# A nanobody against a Paenibacillus DUF3168 domain-containing protein

Target sequence: MSVEQLRGQIIRALEQYYPEVPVYDGGEEPGEAYFYPGLISATYDRQREGRYMAIYRFGIRYKKASLLEGEHCADGLSEALAMMQGEAGAYRIVRQAWEAGAAEEGPLFTADFMLYLQSERTEAQKIARMSGGERLK

Starting nanobody, numbered sequentially along the chain: EVQLVESGGGLVQAGGSLGLSCSASGLTVSSNPMGWYRQAPGKQREFVARIFLKGHTIYADTVKGRFTISRDNAKNTVYLQMNSLKPEDTAVYYCSSFYGRDDIYWGQGTLVTVSS

The two are predicted to dock like this:
Amino acid sequence: MSVEQLRGQIIRALEQYYPEVPVYDGGEEPGEAYFYPGLISATYDRQREGRYMAIYRFGIRYKKASLLEGEHCADGLSEALAMMQGEAGAYRIVRQAWEAGAAEEGPLFTADFMLYLQSERTEAQKIARMSGGERLK
Amino acid sequence: EVQLVESGGGLVQAGGSLGLSCSASGLTVSSNPMGWYRQAPGKQREFVARIFLKGHTIYADTVKGRFTISRDNAKNTVYLQMNSLKPEDTAVYYCSSFYGRDDIYWGQGTLVTVSS
């Protein structure tokens, strides 16, 4: 699963659960309160045999929201992301956090998505070993 | 099979109140986010309200402060209390649920008519 695929799933969840709140995608900034999702960090821990454990930290900033609106979203966003996790199985959410922000920034909801990734070179090596070892029938 | 059955619709004068019910079977209202949508004649179906698993609620801007969504887990039922009704609230009201990844389930709808 790519970062772009994961971002797309997050955007769909926001749109399904909060249809009255626009999701900013880099175009004209909305005049009302809106969600601004983005990758905050990605870490890659090398495992064995070209396998990586990746953690993608995504943030959802609730821009132009009142303090009370932001506080009310924490549980709702947690539930929306949990429904994603139950569907995909491609990742695990291993951390969620909510932080109040300055009025101009708005609150930030973060989630850490843990995935296991395989290098393309190692996938080719695995396929070559299987092909070289198999009897063709 | 999932079924959502709305009731409580009818004719009411502007400024009045009406309570809608949605009885669910085949899913549990405590384990699935529940909501209300409405569709006025000639218009697209629009969001009205949602209740999340932990009880957090959200509302469309046009109904905020006038409508209240709630649920009774023991009866497996979701409610929409509508106060200070306006003629523009006239619509068929649908109960909805997200069940599974991609499925949105709808009831058959109940008609609410608000006369001036």
């Amino acid at each position: 699963m790519s970062v772009e695929q994961l971002r797309g799933q997050i955007i769909r969840a926001l749109e399904q659960y909060y249809p009255e709140v626009p999701v900013y995608d880099g175009g004209e900034e909305p005049g009302e309160a809106y969600f601004y999702p983005g990758l905050i960090s990605a870490t890659y821990d090398r495992q064995r045999e070209g396998r990586y454990m990746a953690i993608y930290r995504f943030g959802i900033r609730y821009k132009k929201a009142s303090l009370l609106e932001g506080e009310h979203c924490a549980d709702g966003l947690s539930e929306a992301l949990a429904m994603m996790q139950g569907e995909a199985g491609a990742y695990r959410i291993v951390r969620q956090a909510w932080e109040a922000g300055a009025a101009e920034e708005g609150p930030l909801f973060t989630a850490d998505f843990m995935l296991y990734l395989q290098s393309e070179r190692t996938e080719a090596q695995k396929i070559a070993r299987m092909s070289g070892g198999e009897r063709l029938k | 099979e999932v079924q959502l059955v709305e009731s409580g619709g009818g004719l009411v004068q502007a400024g009045g109140s009406l309570g809608l019910s949605c009885s669910a079977s085949g899913l549990t209202v405590s384990s699935n986010p529940m909501g209300w949508y409405r569709q006025a004649p000639g218009k697209q179906r629009e969001f009205v309200a949602r209740i999340f698993l932990k009880g957090h609620t959200i509302y469309a801007d046009t109904v905020k402060g006038r409508f209240t969504i709630s649920r009774d887990n023991a009866k497996n039922t979701v409610y929409l209390q509508m106060n200070s009704l306006k003629p523009e609230d006239t619509a068929v009201y649908y109960c909805s649920s997200f069940y599974g990844r991609d499925d949105i389930y709808w009831g058959q709808g109940t008609l609410v008519t608000v006369s001036s």

All structures and changes in binding are computed predictions, and none is confirmed by measurement.

## CDR2 and CDR3 along the target's helices

Q: Does F52->T reduce the binder's affinity for the target?

A: Yes, predicted affinity falls sharply. Binder F52, in CDR2, rests against target Y17, Y18, G76 and E79, and with threonine the model finds no reliable way to dock the binder. The small, polar side chain probably cannot fill the space the ring occupies. The starting design remains the incumbent, the best design so far.

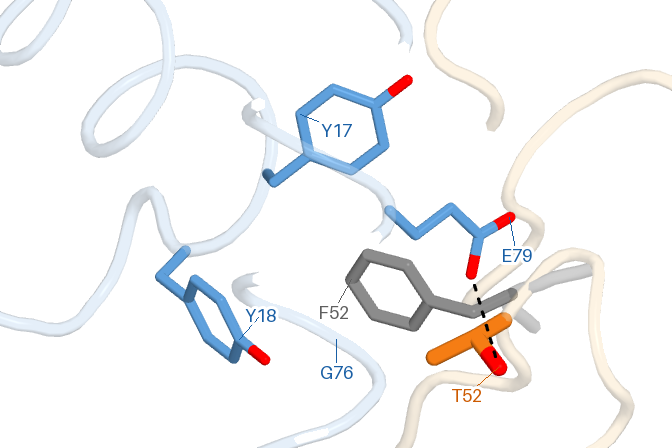
F52->T beside target Y17, Y18, G76 and E79, with the old side chain gray, the new one orange and target residues blue. Throughout, dashed lines are the polar contacts of just the one model drawn; the discussion ignores those that don't recur across predictions.

Q: Would one anticipate the R50->G/Y59->F/R101->N variant to bind less well than the incumbent?

A: Yes, much weaker binding is predicted. In CDR2, R50 hydrogen-bonds to the backbone of target Q16 and Y17, while Y59 only grazes target E20. In CDR3, R101 forms a salt bridge with target E87. The variant has no dependable pose and is dropped. Losing the arginine contacts is a plausible cause, though no swap is isolated.

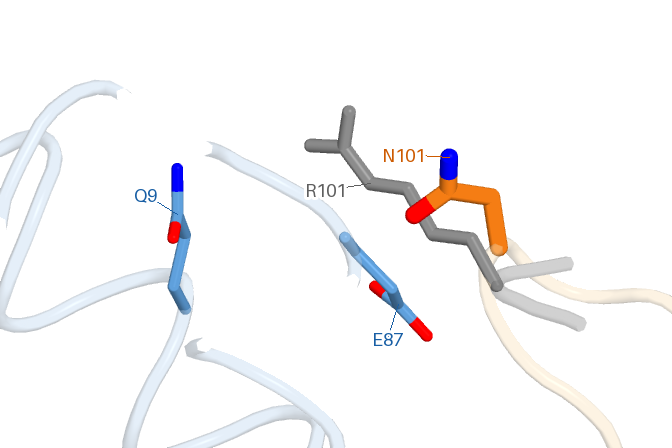
R101->N near target Q9 and E87, with the variant laid onto the earlier design's pose.

Q: What does L53->I/F98->I do to binding?

A: It enhances predicted binding. In CDR2, I53 keeps leucine's backbone hydrogen bond and packing with target E79 and also reaches target M83. In CDR3, I98 lies against target Q16 and Y17, as phenylalanine does. Binder K54 loses its packing against target D75. The branched isoleucines may fit this surface better, but their effects cannot be separated. Both enter the incumbent.

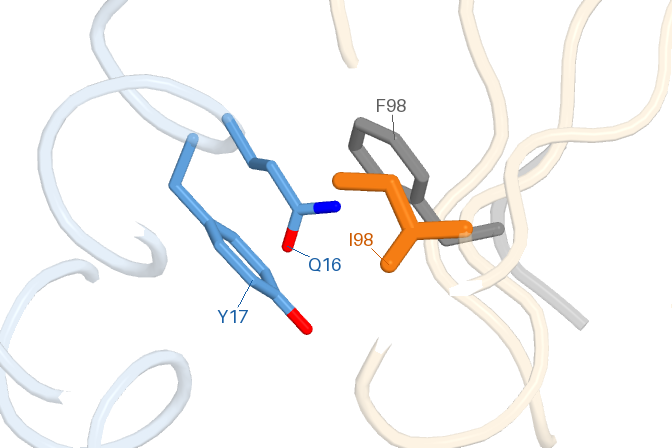
F98->I beside target Q16 and Y17.

## The CDR3 loop and its neighbors

Q: How would binding shift if the binder took on R101->L?

A: It is predicted to strengthen. In the incumbent, R101 hydrogen-bonds to the backbone of target M84. Leucine instead nestles among target Q9, R12, A13, M83 and E87, where alanine, methionine and the carbon stretches of polar side chains apparently offer a nonpolar seat. Binder K54 also gains packing and a salt bridge with target D75, and binder G100 a backbone hydrogen bond to target Q16. The swap is kept.

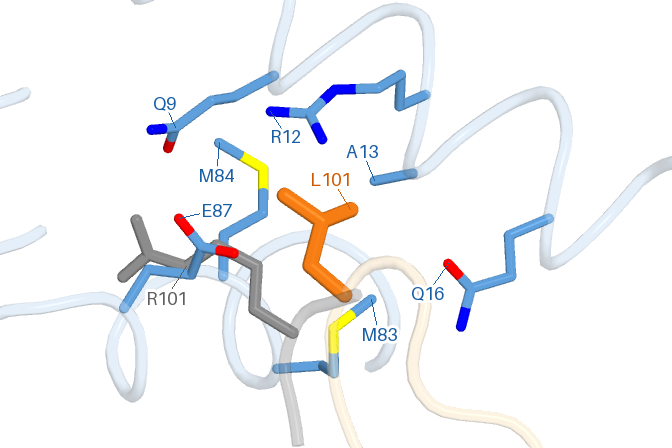
R101->L among target Q9, R12, A13, M83, M84 and E87.

Q: Is P33->T/G100->F/L101->E harmful or helpful?

A: Very harmful, according to the prediction. P33, in CDR1, sits against target Y17, binder G100 bonds through its backbone to target Q16, and binder L101 fills the site beside target A13 and M83. The variant cannot be placed with confidence. Added polarity at 33, bulk at 100 and charge at 101 could each contribute, and none is carried forward.

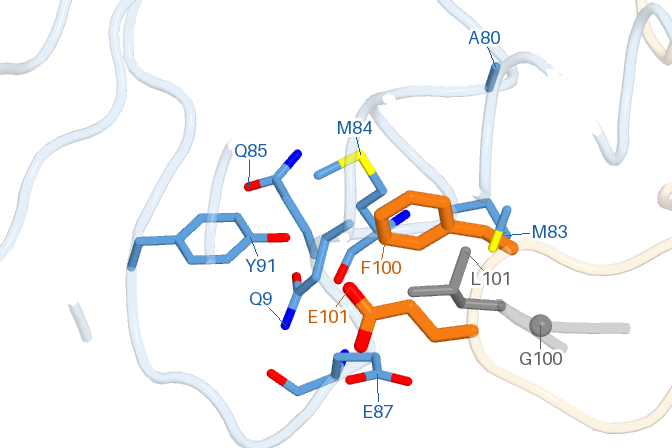
L101->E and G100->F near target Q9, M83, M84 and E87, with the variant laid onto the earlier design's pose.

Q: Does Y99->K reduce the binder's affinity for the target?

A: No, predicted affinity increases. Neither tyrosine nor lysine at this CDR3 position touches the target consistently, so direct contacts do not explain the gain. Binder L101 does acquire a backbone hydrogen bond to target E87, which suggests an indirect effect on how the loop sits. K99 joins the incumbent.

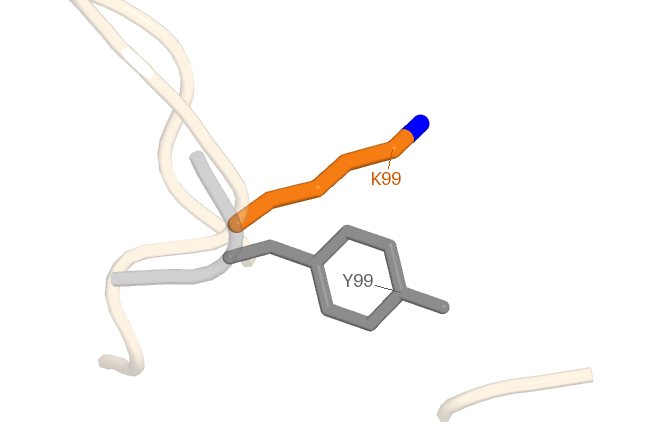
Y99->K, with no target residue close enough to be drawn.

Q: Would one anticipate the Y59->R/G100->L variant to bind less well than the incumbent?

A: Yes, the model anticipates weaker binding. Binder position 59 only brushes target E20 with either side chain. Leucine at 100 leans on target G86, but glycine's backbone hydrogen bond to target Q16 disappears, as does the one from binder L101 to target E87. The new packing may not repay those losses. The incumbent stands.

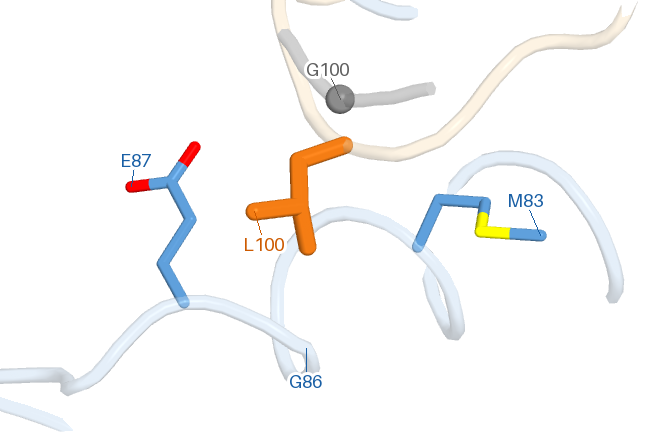
G100->L near target M83, G86 and E87.

Q: What does I58->V/Y59->E/G100->L do to binding?

A: It severely impairs predicted binding. In CDR2, I58 packs against target Y18, which the shorter valine hardly reaches, and E59 makes no lasting contact. Binder L100 meets target G86 and E87 in place of the bond to Q16. Binder I98 and L101 both lose target M83, and L101 loses its backbone bond to target E87. The damage seems spread over both loops, and the swaps are discarded.

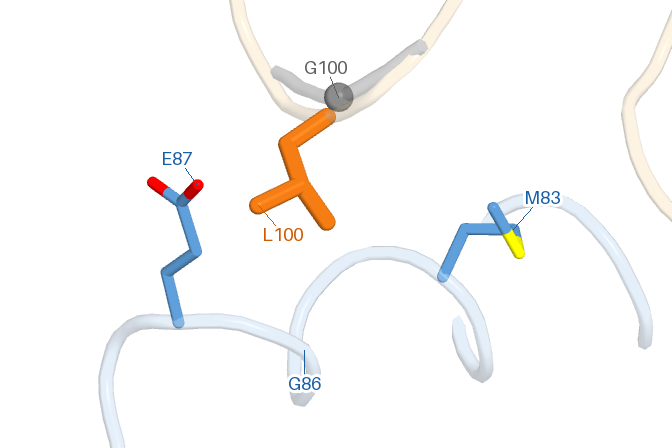
G100->L in this variant, beside target M83, G86 and E87.

Q: How would binding shift if the binder took on D102->S/D103->Q?

A: It is expected to weaken greatly. In CDR3, D102 packs and forms a salt bridge with target R12, and its backbone hydrogen-bonds to target Q16, which binder D103 only skims. Without the two aspartates no convincing pose emerges. The lost charge pairing with R12 is the likeliest cause, although the swaps are not tested apart. Both aspartates stay.

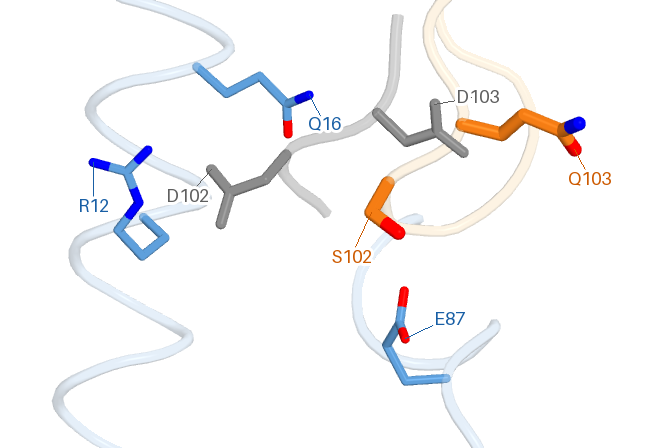
D102->S/D103->Q near target R12, Q16 and E87, with the variant laid onto the earlier design's pose.

## Around target Y17

Q: Is P33->S harmful or helpful?

A: Strongly harmful, by the model's account. Binder P33 lies against target Y17, and serine alone is enough to leave the binder without a reliable placement. A small hydroxyl side chain probably offers the tyrosine too little nonpolar surface, and it may also loosen CDR1. The incumbent is unchanged.

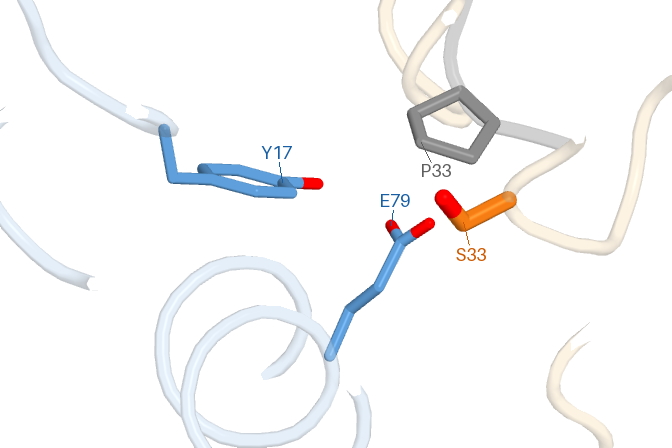
P33->S beside target Y17 and E79.

Q: Does R50->K/G100->D reduce the binder's affinity for the target?

A: Yes, computed affinity drops steeply. Binder R50 hydrogen-bonds to the backbone of target Q16 and Y17, and binder G100 bonds to target Q16. The variant yields no trustworthy complex. Lysine keeps the charge but lacks arginine's broad array of hydrogen-bond donors, while aspartate may bring a negative charge near target E87. Either could be responsible, and neither is kept.

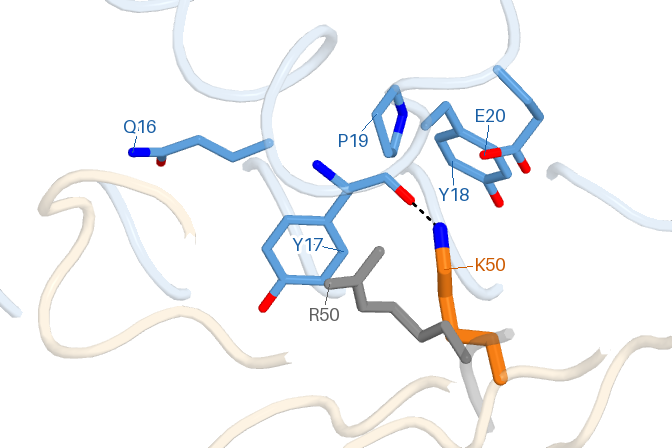
R50->K beside target Q16, Y17, Y18, P19 and E20.

Q: Would one anticipate the N32->K/P33->V/I104->S variant to bind less well than the incumbent?

A: No, better binding is predicted. Valine takes over proline's packing against target Y17, suggesting that nonpolar surface matters more at 33 than the proline ring. Position 32 in CDR1 has no stable contact before or after, and 104 in CDR3 stays at the fringe of target Q16. Binder R50 and I98 lose packing with target Y17 and M83, respectively, so the contacts leave the gain unexplained. All three swaps pass into the incumbent.

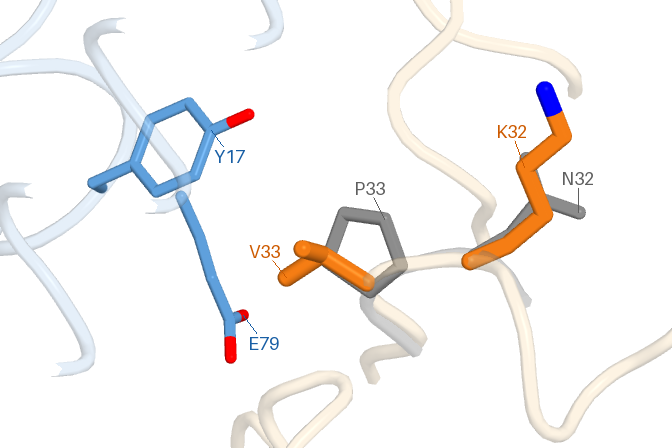
P33->V and N32->K, with target Y17 and E79.

## Along target R12, Q16, E79 and E87

Q: What does L101->R do to binding?

A: It impairs modelled binding. Arginine gains a hydrogen bond to target Q9 and a salt bridge with target E87, but gives up leucine's packing against target R12, A13 and M83. It also puts a positive charge near R12, and binder D102 stops packing there. The new polar bonds apparently do not cover these costs, so leucine stays.

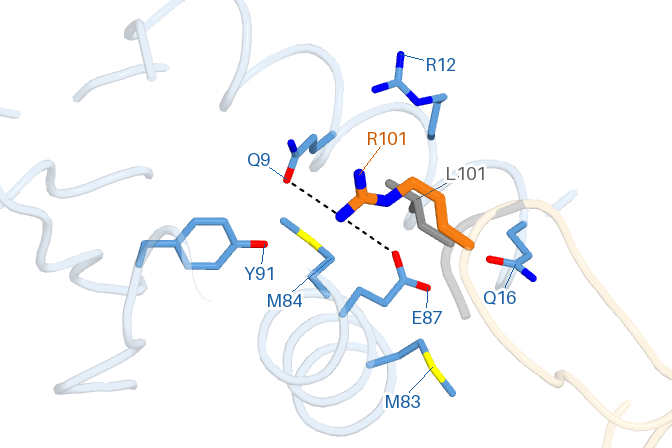
L101->R among target Q9, R12, M83 and E87.

Q: How would binding shift if the binder took on L101->T?

A: It is predicted to stay about the same. Threonine retains packing with target R12 and M83 and the backbone bond to target E87. It loses target Q9 and A13 but adds another hydrogen bond to E87. Binder D102 loses its packing with R12 and its bond to target Q16, while binder D103 and S104 pick up bonds to Q16. These exchanges seem to balance, and the incumbent keeps leucine.

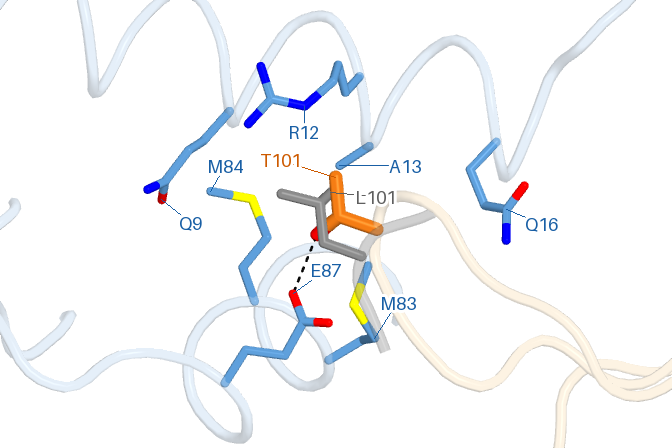
L101->T among target Q9, R12, A13, Q16, M83 and E87.

Q: Is I53->L/I98->F harmful or helpful?

A: Harmful, the prediction suggests. The restored starting residues touch the same partners as the isoleucines: target E79 for position 53, and target Q16 and Y17 for 98. Binder K54, however, loses its backbone hydrogen bond to E79. The isoleucine pair is again preferred and is retained, perhaps for a subtle advantage in shape, though which position matters is unresolved.

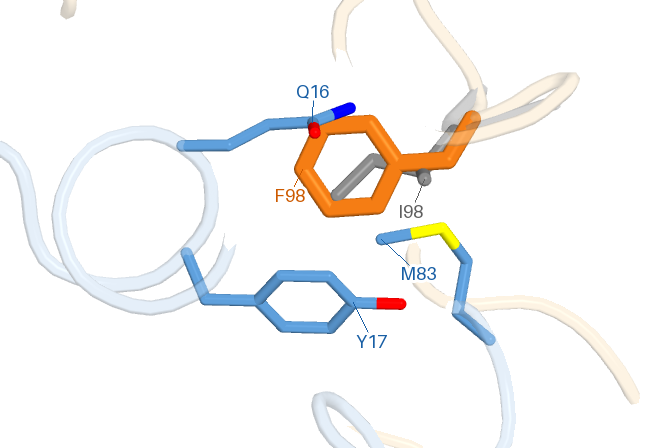
I98->F beside target Q16, Y17 and M83.

Q: Does L101->E reduce the binder's affinity for the target?

A: Yes, predicted affinity decreases. Glutamate forms a salt bridge with target R12 but forfeits all of leucine's packing and the backbone bond to target E87. Binder D102 also loses its packing against R12 and its bond to target Q16. A charge pair seems a poor substitute for filling this site, and the swap is not adopted.

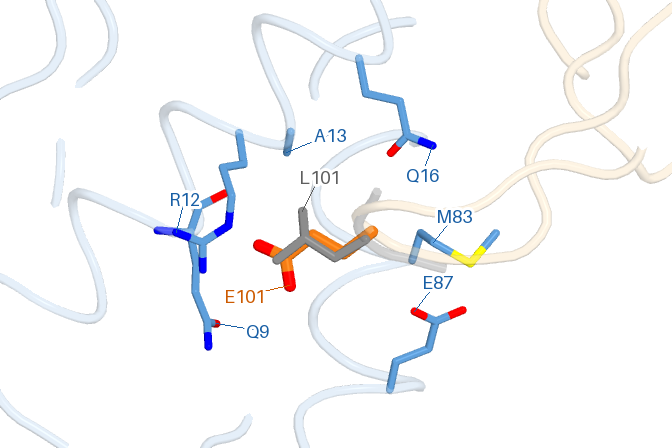
L101->E among target Q9, R12, A13, Q16, M83 and E87.

Q: Would one anticipate the G100->Q variant to bind less well than the incumbent?

A: No, comparable binding is predicted. Glutamine preserves the backbone hydrogen bond to target Q16 and adds packing against target E87, with no evident benefit. Position 100 can therefore accept a larger side chain, perhaps so long as the backbone stays in place. The incumbent retains glycine.

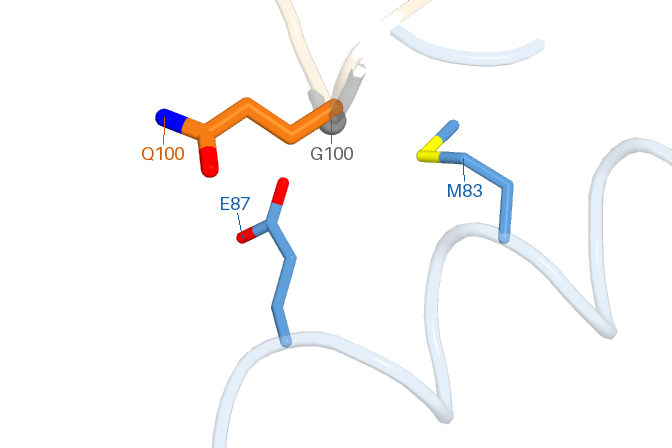
G100->Q beside target M83 and E87.

## The whole interface

The best design is the incumbent from the twelfth trial. It carries N32->K/P33->V/L53->I/F98->I/Y99->K/R101->L/I104->S and is predicted to bind far better than the start, in a confidently modelled complex.

Final sequence: EVQLVESGGGLVQAGGSLGLSCSASGLTVSSKVMGWYRQAPGKQREFVARIFIKGHTIYADTVKGRFTISRDNAKNTVYLQMNSLKPEDTAVYYCSSIKGLDDSYWGQGTLVTVSS

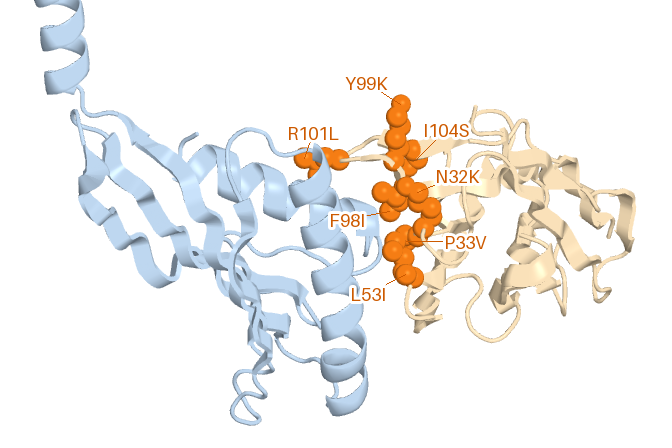
The final complex, with the target pale blue, the binder pale orange and the side chains that differ from the start as orange spheres.

The predictions favor a binder that covers target Y17 and Y18 with nonpolar side chains: an aromatic ring at 52, valine or proline at 33, and isoleucine at 58 and 98. Isoleucine at 53, against target E79, is supported only jointly with I98, and the case for I58 also rests on a combined trial.

Around this core, the favored designs keep binder R50 bonded to the backbone of target Q16 and Y17, binder D102 paired with target R12, and binder K54 paired with target D75, although none of these is tested alone. At 101 they favor an uncharged side chain that packs against target R12 and M83, with leucine and threonine about equal. Glycine or glutamine serves at 100, and lysine is preferred to tyrosine at 99 despite making no steady contact.

The predictions argue against threonine at 52, serine at 33, and combinations that remove R50 or D102 or disturb the backbone bonds of CDR3. They also disfavor either arginine or glutamate at 101, even when it brings a new salt bridge.